Mutating an antibody Fv against Cmr5

The target was the CRISPR type III-B/RAMP module-associated protein Cmr5.

Target sequence: MNLEYEAAKTAHYIVKECEQGGISSREVENVITKTLGVLQENGIYGCIIYLYSLSDDKESNNIIISKLLQMLKLLGVETPVNVNDYENVLKFIIDNVCNDLEKLLMLKQLWEQTLVYARYASKARK

Starting Fv, numbered sequentially along each chain: VH: QVQLVQSGAEVKKPGSSVKVSCKVSGGSFRSYGYNWVRQAPGQGLEWMGRINPSRGTTNYAQKFQGRVTITADESTSTAYMELSSLRSEDTAVYYCARGNGFFSADIWGQGTMVTVSS VL: DIQMTQSPSSLSASVGDRVTITCQASQDILFNVNWYQHKPGKAPNLLISDATILQTGVPSRFSGSGSGTHFTFTISSLQPEDIATYYCQHTQGALGGTFGQGTKLEIK

In silico complex, binder last:
């Protein structure tokens, strides 16, 4: 499994799906940049809370959340959680990622790489 | 509980138009996307298009581009699908379905039978 | 355009059998596949989202697997109430997407 390749591929689909959902390239870049900053400053848990705090457009907001959560499968973590169920998503992350330092650090690195690539991809589409 | 209730069955002549409604109750209307899917007798499911009411964006399957118009009325929490230039092969059950950020259609209307005949 | 090729088109099996249905995407679509059950006279029912996520209230005998271009749907022990047509759907992008042709499942 090439994690750099998977991060690049996921980043491509995040940007593409956001734009197909009617989010401008500038707005996509802004959301990605802020998400990356929150992830770097506050870690996985803070990043998830931030994403759920965004606007009422659940269709658009769920694209980033779902793609990042799907990446847990690459680390061998099953994710039977509906992304619309905010409290269950948080509980799942606490129970299955936040209590395991190796998984926490690997996931943070994976999400950082994905968001960096997504930021570049959104800039390139201007 | 969120429910999608569609308008009743219709019989139409070739060349006319049909407009099917899908009223959403028991939850937020503007927070989700709404898909239209049909099934002709003896055929599979066919995605027609969708609308995101909060952004005003629509997406249509290429087969229906130019004949389908999907709209939403936030004041009545109702999505609409209008299909024009009807042909006999447009005879089908038409479903509306609520999507989410995965575009999974997790809540479906009861379906609307549209029969196109001379 | 992403095409979903579903096989088999029909399947006959006995109660208690393990049933497997496959869906092939014409290009890599990550995990972006849903599986639906559709019974005559009813609306389609979402069973599995994102290739593997079982929906609330769906019996545990249903499962999905795969990523990229090859996806499978499994019923571990077929029950009489599982008579239906099953569809895969790609969900790459905000657009929703193309359904497979369907698999009509019959109990012999």
């Amino acid at each position: 499994m090439n994690l750099e390749y998977e991060a690049a591929k996921t980043a491509h689909y995040i940007v593409k799906e956001c734009e197909q959902g009617g989010i401008s390239s500038r707005e996509v870049e802004n959301v990605i940049t802020k998400t990356l900053g929150v992830l770097q400053e506050n870690g996985i848990y803070g990043c998830i809370i931030y994403l759920y705090s965004l606007s009422d457009d659940k269709e658009s907001n769920n694209i980033i959340i779902s793609k990042l959560l799907q990446m847990l499968k690459l680390l061998g973590v099953e994710t039977p959680v509906n992304v619309n169920d905010y409290e269950n998503v948080l509980k799942f992350i606490i129970d299955n990622v936040c209590n395991d330092l190796e998984k926490l650090l690997m996931l943070k690195q994976l999400w950082e790489q994905t968001l960096v690539y997504a930021r570049y991809a959104s800039k390139a589409r201007k | 509980q969120v429910q999608l209730v569609q308008s009743g069955a219709e019989v139409k002549k070739p060349g006319s138009s049909v407009k099917v409604s899908c009223k959403v109750s028991g939850g937020s209307f503007r927070s989700y996307g709404y898909n239209w899917v049909r099934q002709a007798p003896g055929q599979g499911l066919e995605w027609m298009g969708r609308i995101n009411p909060s952004r005003g964006t629509t997406n249509y399957a290429q087969k229906f581009q130019g004949r389908v118009t999907i709209t939403a009325d936030e004041s009545t929490s109702t999505a609409y699908m209008e299909l024009s230039s009807l042909r006999s092969e447009d005879t089908a059950v038409y479903y509306c379905a609520r999507g989410n950020g995965f575009f999974s259609a997790d809540i479906w209307g009861q379906g609307t039978m549209v029969t196109v005949s001379s | 355009d992403i095409q979903m090729t579903q096989s088999p088109s029909s399947l006959s099996a006995s109660v208690g059998d393990r049933v497997t249905i496959t869906c092939q995407a014409s290009q890599d679509i990550l995990f972006n596949v849903n599986w639906y059950q559709h019974k005559p006279g009813k609306a389609p029912n979402l069973l599995i989202s994102d290739a593997t996520i079982l929906q609330t209230g769906v019996p545990s005998r249903f499962s999905g697997s795969g990523s990229g271009t090859h996806f499978t749907f499994t019923i571990s022990s077929l029950q009489p109430e599982d008579i239906a047509t099953y569809y895969c759907q790609h969900t790459q992008g905000a657009l929703g997407g193309t359904f497979g042709q369907g698999t009509k499942l019959e109990i012999k």

All structures and changes in binding described here were predicted by computer, and none was measured experimentally.

The first design carried heavy-chain S31R, and its predicted affinity was about the same as that of the starting Fv, which remained the parent. In CDR-H1, S31 had made backbone hydrogen bonds with target K58 and E59. Arginine bonded to the backbone of target S55 instead, but put its positive charge near K58, so gains and losses may have cancelled.

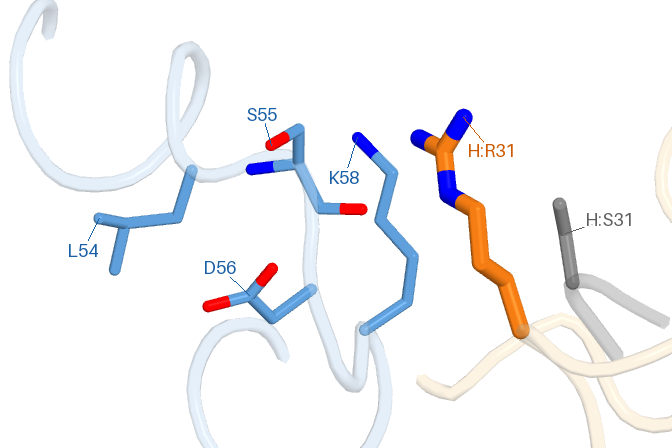
Heavy-chain S31R is shown near target S55 and K58, with the old side chain gray, the new one orange and target residues blue. Here and below, any dashes link polar atoms that lie close in one sampled model; the text counts only contacts that most of the models share.

Heavy-chain G101S left predicted affinity essentially unchanged. This CDR-H3 glycine had only grazed target K58, E59, N62 and I63, and serine merely brushed E59, adding no firm interaction.

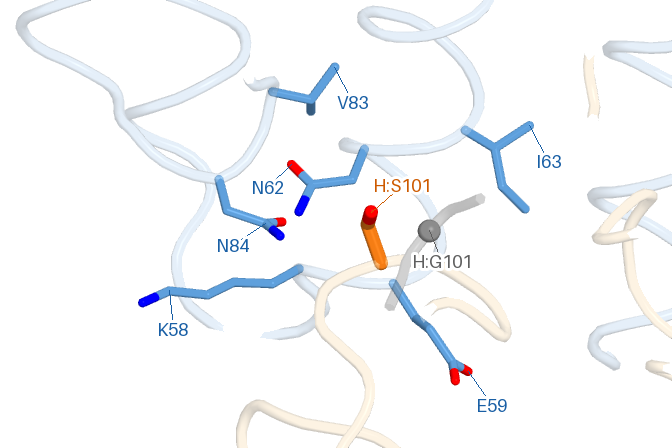
Heavy-chain G101S is shown with target K58, E59, N62 and I63.

With heavy-chain N100R, predicted affinity stayed level with the parent's. The CDR-H3 asparagine had hardly reached target N62 and N84, whereas arginine lay against both and hydrogen-bonded to N84. Other contacts shifted too, and it was unclear why the additions brought no benefit.

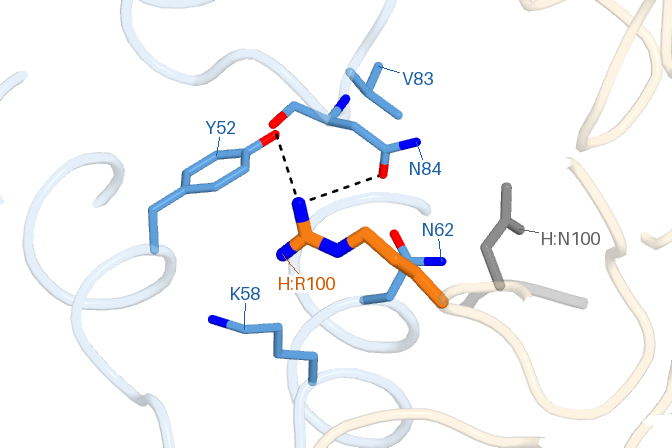
Heavy-chain N100R is shown with target N62, V83 and N84.

Heavy-chain R55F + N59S gave a far lower predicted affinity. In CDR-H2, R55 had rested against target G22 and I23 and formed salt bridges with E27 and D57, while N59 had only skimmed target Q20. The mutant could not be placed reliably on the target. Losing the positive charge between two acidic residues was a plausible cause, although neither mutation was tested alone.

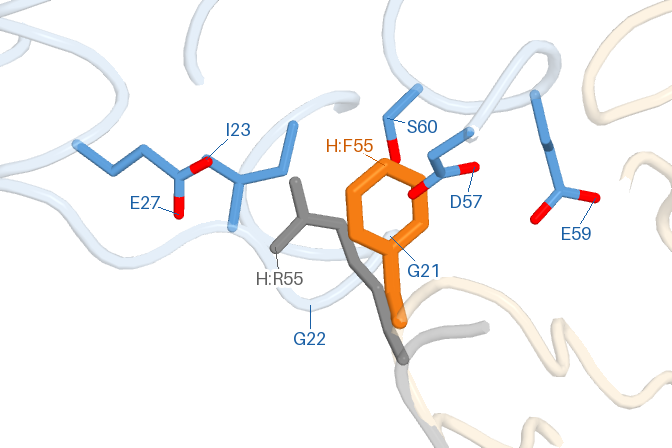
Heavy-chain R55F is overlaid on the parent's pose, near target G22, I23, E27 and D57.

Predicted affinity was lower for light-chain N32Y. The CDR-L1 asparagine had hydrogen-bonded to target K67, and tyrosine kept such a bond while adding packing. However, nearby light-chain D28 lost its salt bridge to target K9 and its hydrogen bond to Y13, suggesting that making room for the ring disturbed the loop.

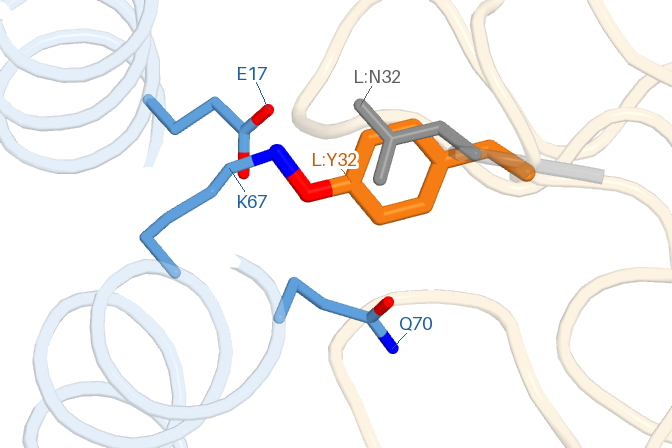
Light-chain N32Y is shown with target E17, K67 and Q70.

Light-chain N32W made predicted affinity far lower than the parent's. Tryptophan pressed against target K67 and Q70 but lacked asparagine's hydrogen bond to K67. Together with the tyrosine result, this suggested that bulky aromatic rings fit this polar site poorly.

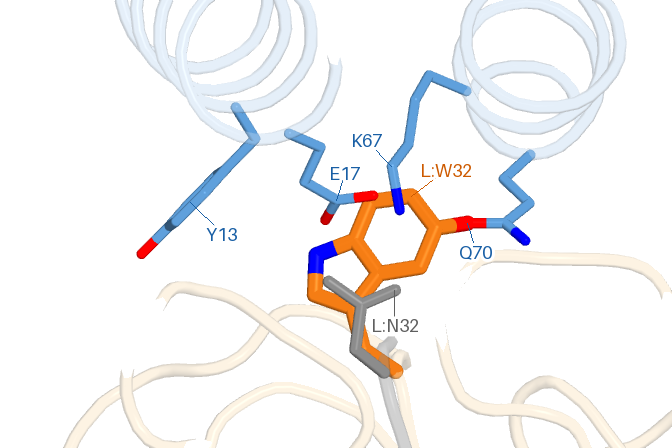
Light-chain N32W is shown with target Y13, E17, K67 and Q70.

The design combining heavy-chain G33T + light-chain T52V had a lower predicted affinity. In CDR-L2, T52 had hydrogen-bonded to target K73; valine, similar in shape but without a hydroxyl, scarcely met that lysine. In the heavy chain, T33 lost glycine's faint contact with target E59, and neighboring S31 and Y32 lost contacts with target K58. Either mutation could have been responsible.

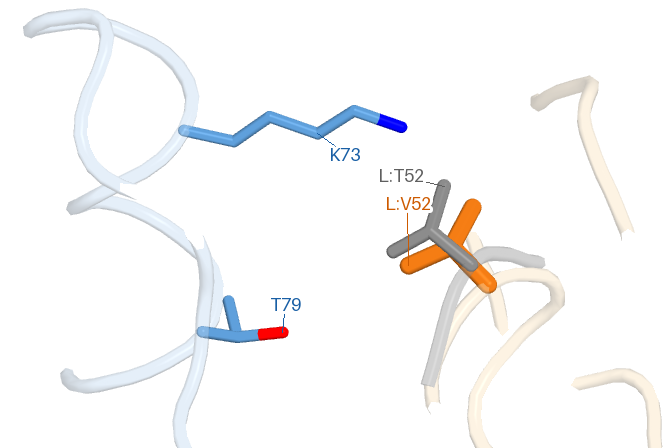
Light-chain T52V is shown with target K73 and T79.

Heavy-chain R50Q made little difference to predicted affinity. The CDR-H2 arginine had formed a salt bridge with target E59, while glutamine made no lasting contact. New hydrogen bonds, from heavy-chain N52 to target G21 and from light-chain N32 to target Q70, may have compensated.

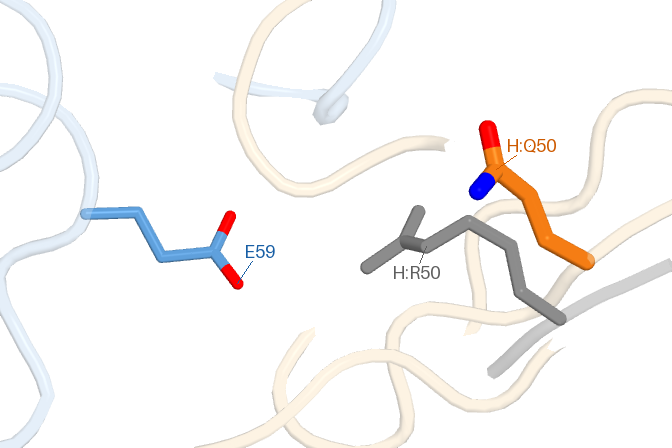
Heavy-chain R50Q is shown with target E59.

For light-chain N32S, predicted affinity was comparable to the parent's. Serine gave up the hydrogen bond to target K67 and hardly reached it. That bond therefore seemed dispensable, which made size the likelier problem with tyrosine and tryptophan.

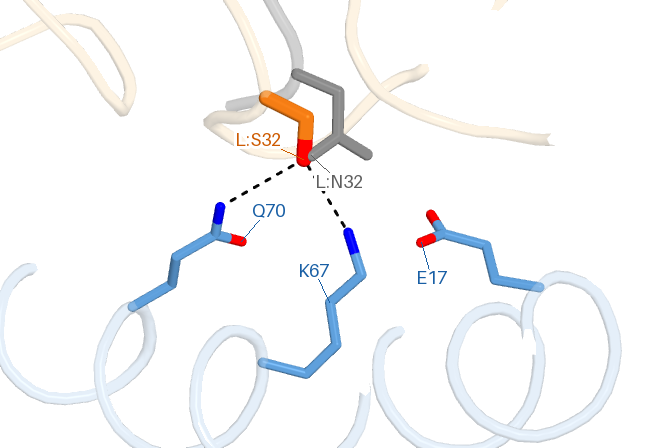
Light-chain N32S is shown with target E17, K67 and Q70.

With light-chain L95G, predicted affinity held steady. This CDR-L3 leucine had made only glancing contact with target Q20, so there was probably little to lose when glycine made no lasting contact.

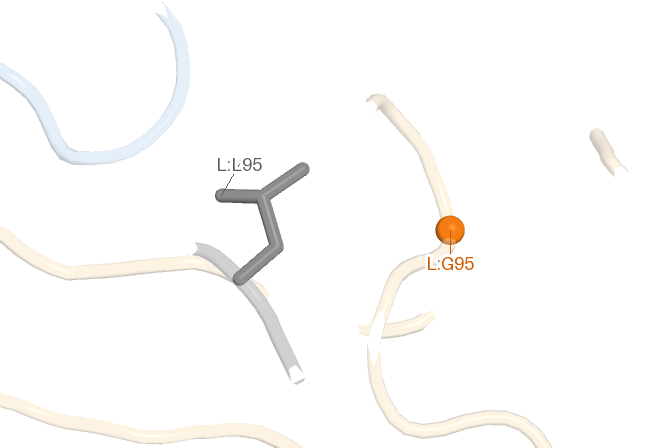
Light-chain L95G is shown with the parent overlaid on the new pose and no target residue close enough to draw.

Heavy-chain F102T + light-chain A94K produced no clear change in predicted affinity. In CDR-H3, F102 had packed against target S66 and V83, and threonine retained only V83. The CDR-L3 lysine, like the alanine before it, just grazed target Q20. A new salt bridge between heavy-chain R30 and target D56 may have offset the lost packing.

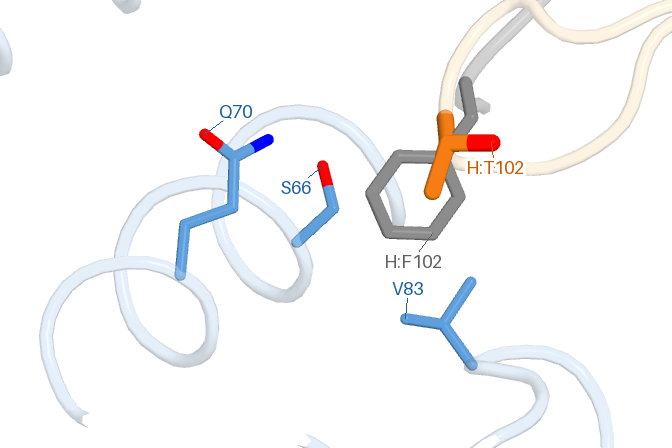
Heavy-chain F102T is shown with target S66, Q70 and V83.

Light-chain I53L roughly matched the parent in predicted affinity. The CDR-L2 isoleucine had leaned on target T79, and leucine leaned on S66 instead, apparently an even exchange of packing contacts.

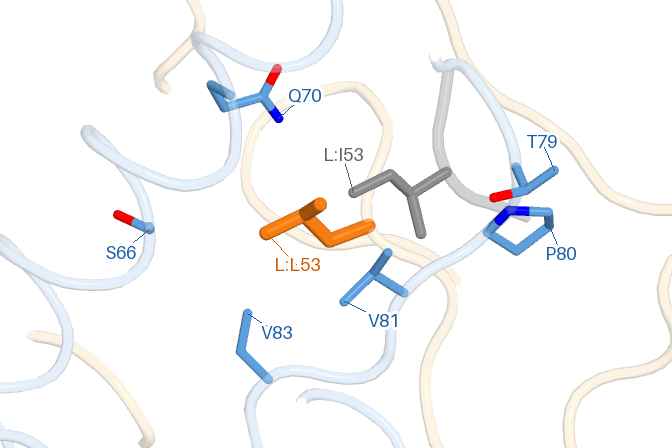
Light-chain I53L is shown with target S66, T79 and V81.

Heavy-chain R50N + light-chain N32W resulted in a much lower predicted affinity. In the parent, these positions had supplied a salt bridge to target E59 and a hydrogen bond to target K67, but the mutant's placement was too uncertain to assign new contacts. Since tryptophan alone had caused a large drop and glutamine had been tolerated at heavy-chain 50, N32W was the likelier cause.

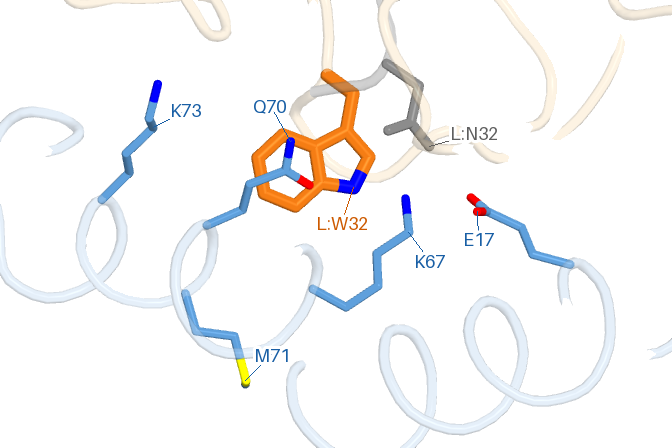
Light-chain N32W is shown with target E17, K67, Q70 and K73.

For heavy-chain N52L + light-chain F31L, predicted affinity was lower. The CDR-H2 asparagine had hydrogen-bonded to target D57 and E59, and leucine kept only the packing against E59. In CDR-L1, leucine lay against target Q70 and K73, as phenylalanine had. Depriving two acidic residues of a hydrogen-bond partner seemed the more probable explanation, but the two mutations were not tested separately.

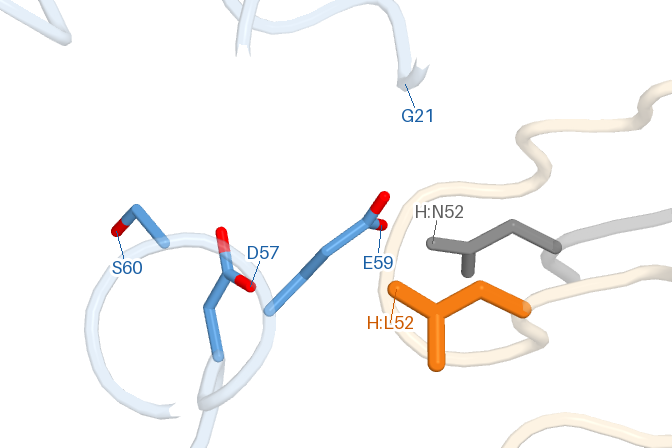
Heavy-chain N52L is shown with target G21, D57, E59 and S60.

Heavy-chain G101R gave a higher predicted affinity, and this design replaced the starting Fv as the parent. Where glycine had made only marginal contacts, arginine packed against target D56 and N62 and hydrogen-bonded to N62. Since serine had made no difference here, the reach of a long side chain with a polar tip probably mattered. The wider interface also shifted: light-chain F31 gained packing with target L74 and light-chain N32 bonded to target Q70, while heavy-chain S31 and Y32 lost contacts with target K58.

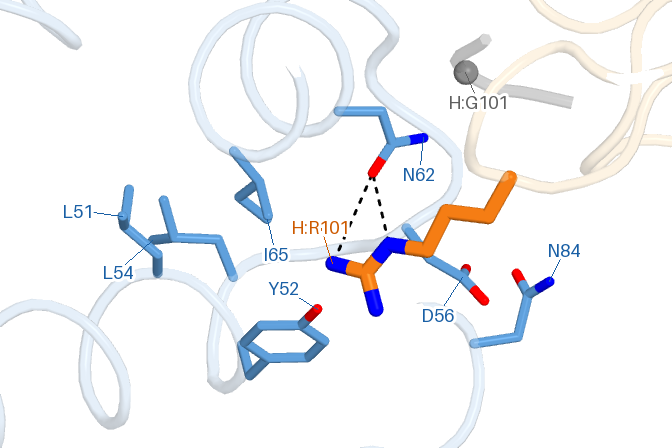
Heavy-chain G101R is shown with the previous parent overlaid on the new pose, near target Y52, D56, N62 and N84.

When light-chain I53T + Q92G were added to this parent, predicted affinity was higher again, and both mutations were kept. In CDR-L2, I53 had by now been resting against target V81, whereas threonine hydrogen-bonded to target K73, E78 and T79. In CDR-L3, Q92 had packed against target E17, and glycine only skimmed Y13 and E17. Heavy-chain R101 also traded its contact with target D56 for packing against Y52 and a backbone hydrogen bond to N84, while heavy-chain F102 lost its packing with those two residues. A hydroxyl among polar target residues offered a plausible explanation, although removing the glutamine side chain may also have helped the Fv settle.

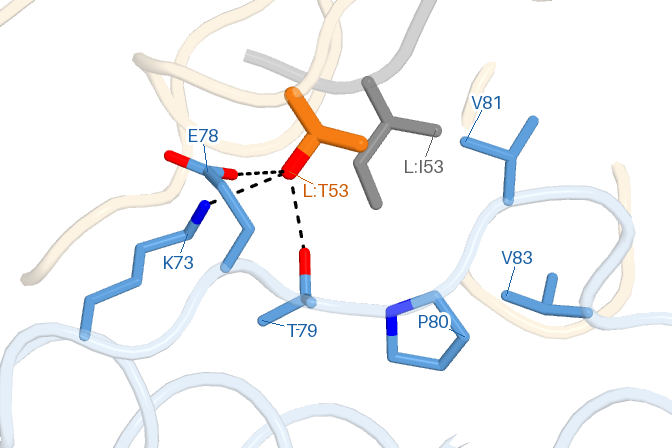
Light-chain I53T is shown with target K73, E78, T79 and V81.

The best design overall carried heavy-chain G101R + light-chain I53T + Q92G. Its predicted affinity was far higher than that of the starting Fv, and its interface was modelled with confidence.

Final Fv: VH: QVQLVQSGAEVKKPGSSVKVSCKVSGGSFRSYGYNWVRQAPGQGLEWMGRINPSRGTTNYAQKFQGRVTITADESTSTAYMELSSLRSEDTAVYYCARGNRFFSADIWGQGTMVTVSS VL: DIQMTQSPSSLSASVGDRVTITCQASQDILFNVNWYQHKPGKAPNLLISDATTLQTGVPSRFSGSGSGTHFTFTISSLQPEDIATYYCQHTGGALGGTFGQGTKLEIK

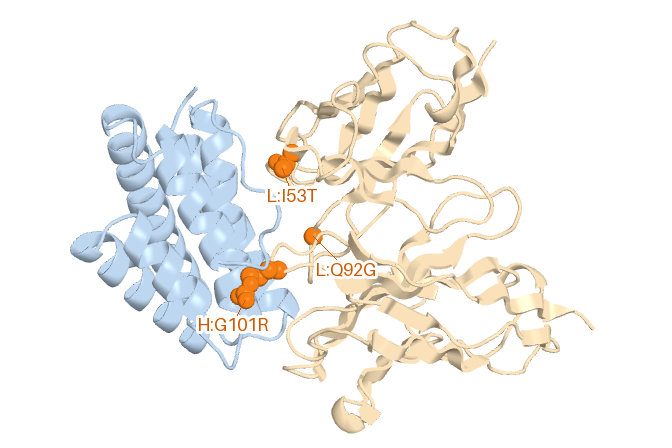
The final complex is shown with the target pale blue, the Fv pale orange and the side chains that differ from the start as orange spheres.

Taken together, the predictions favored a binder that met the charged and polar surface of Cmr5 with complementary polar side chains. In the heavy chain, this meant arginine at 101, long enough to hydrogen-bond to target N62 and pack against Y52, V83 and N84. They also favored keeping heavy-chain R55 and N52 facing the acidic target residues E27, D57 and E59. In the light chain, they favored threonines at 52 and 53, hydrogen-bonding around target K73 and E78. The evidence for these last four positions came mainly from paired mutations, so their individual contributions remained uncertain, as did that of light-chain G92. Light-chain 32 suited a small polar residue, either asparagine or serine.

Nonpolar side chains supplied packing alongside these bonds in the final model. Heavy-chain F102 lay against target I65, L69 and V83, heavy-chain F103 against target I63, light-chain L30 and L95 against target Y13, and light-chain F31 against target Q70, K73 and L74. Heavy-chain 102 and light-chain 95 had nevertheless tolerated smaller residues in the starting Fv.

The predictions most clearly disfavored bulky aromatic rings at light-chain 32. They also disfavored the designs that put a hydrophobic residue in place of heavy-chain R55, heavy-chain N52 or light-chain T52, each of which had been a partner for charged residues on the target.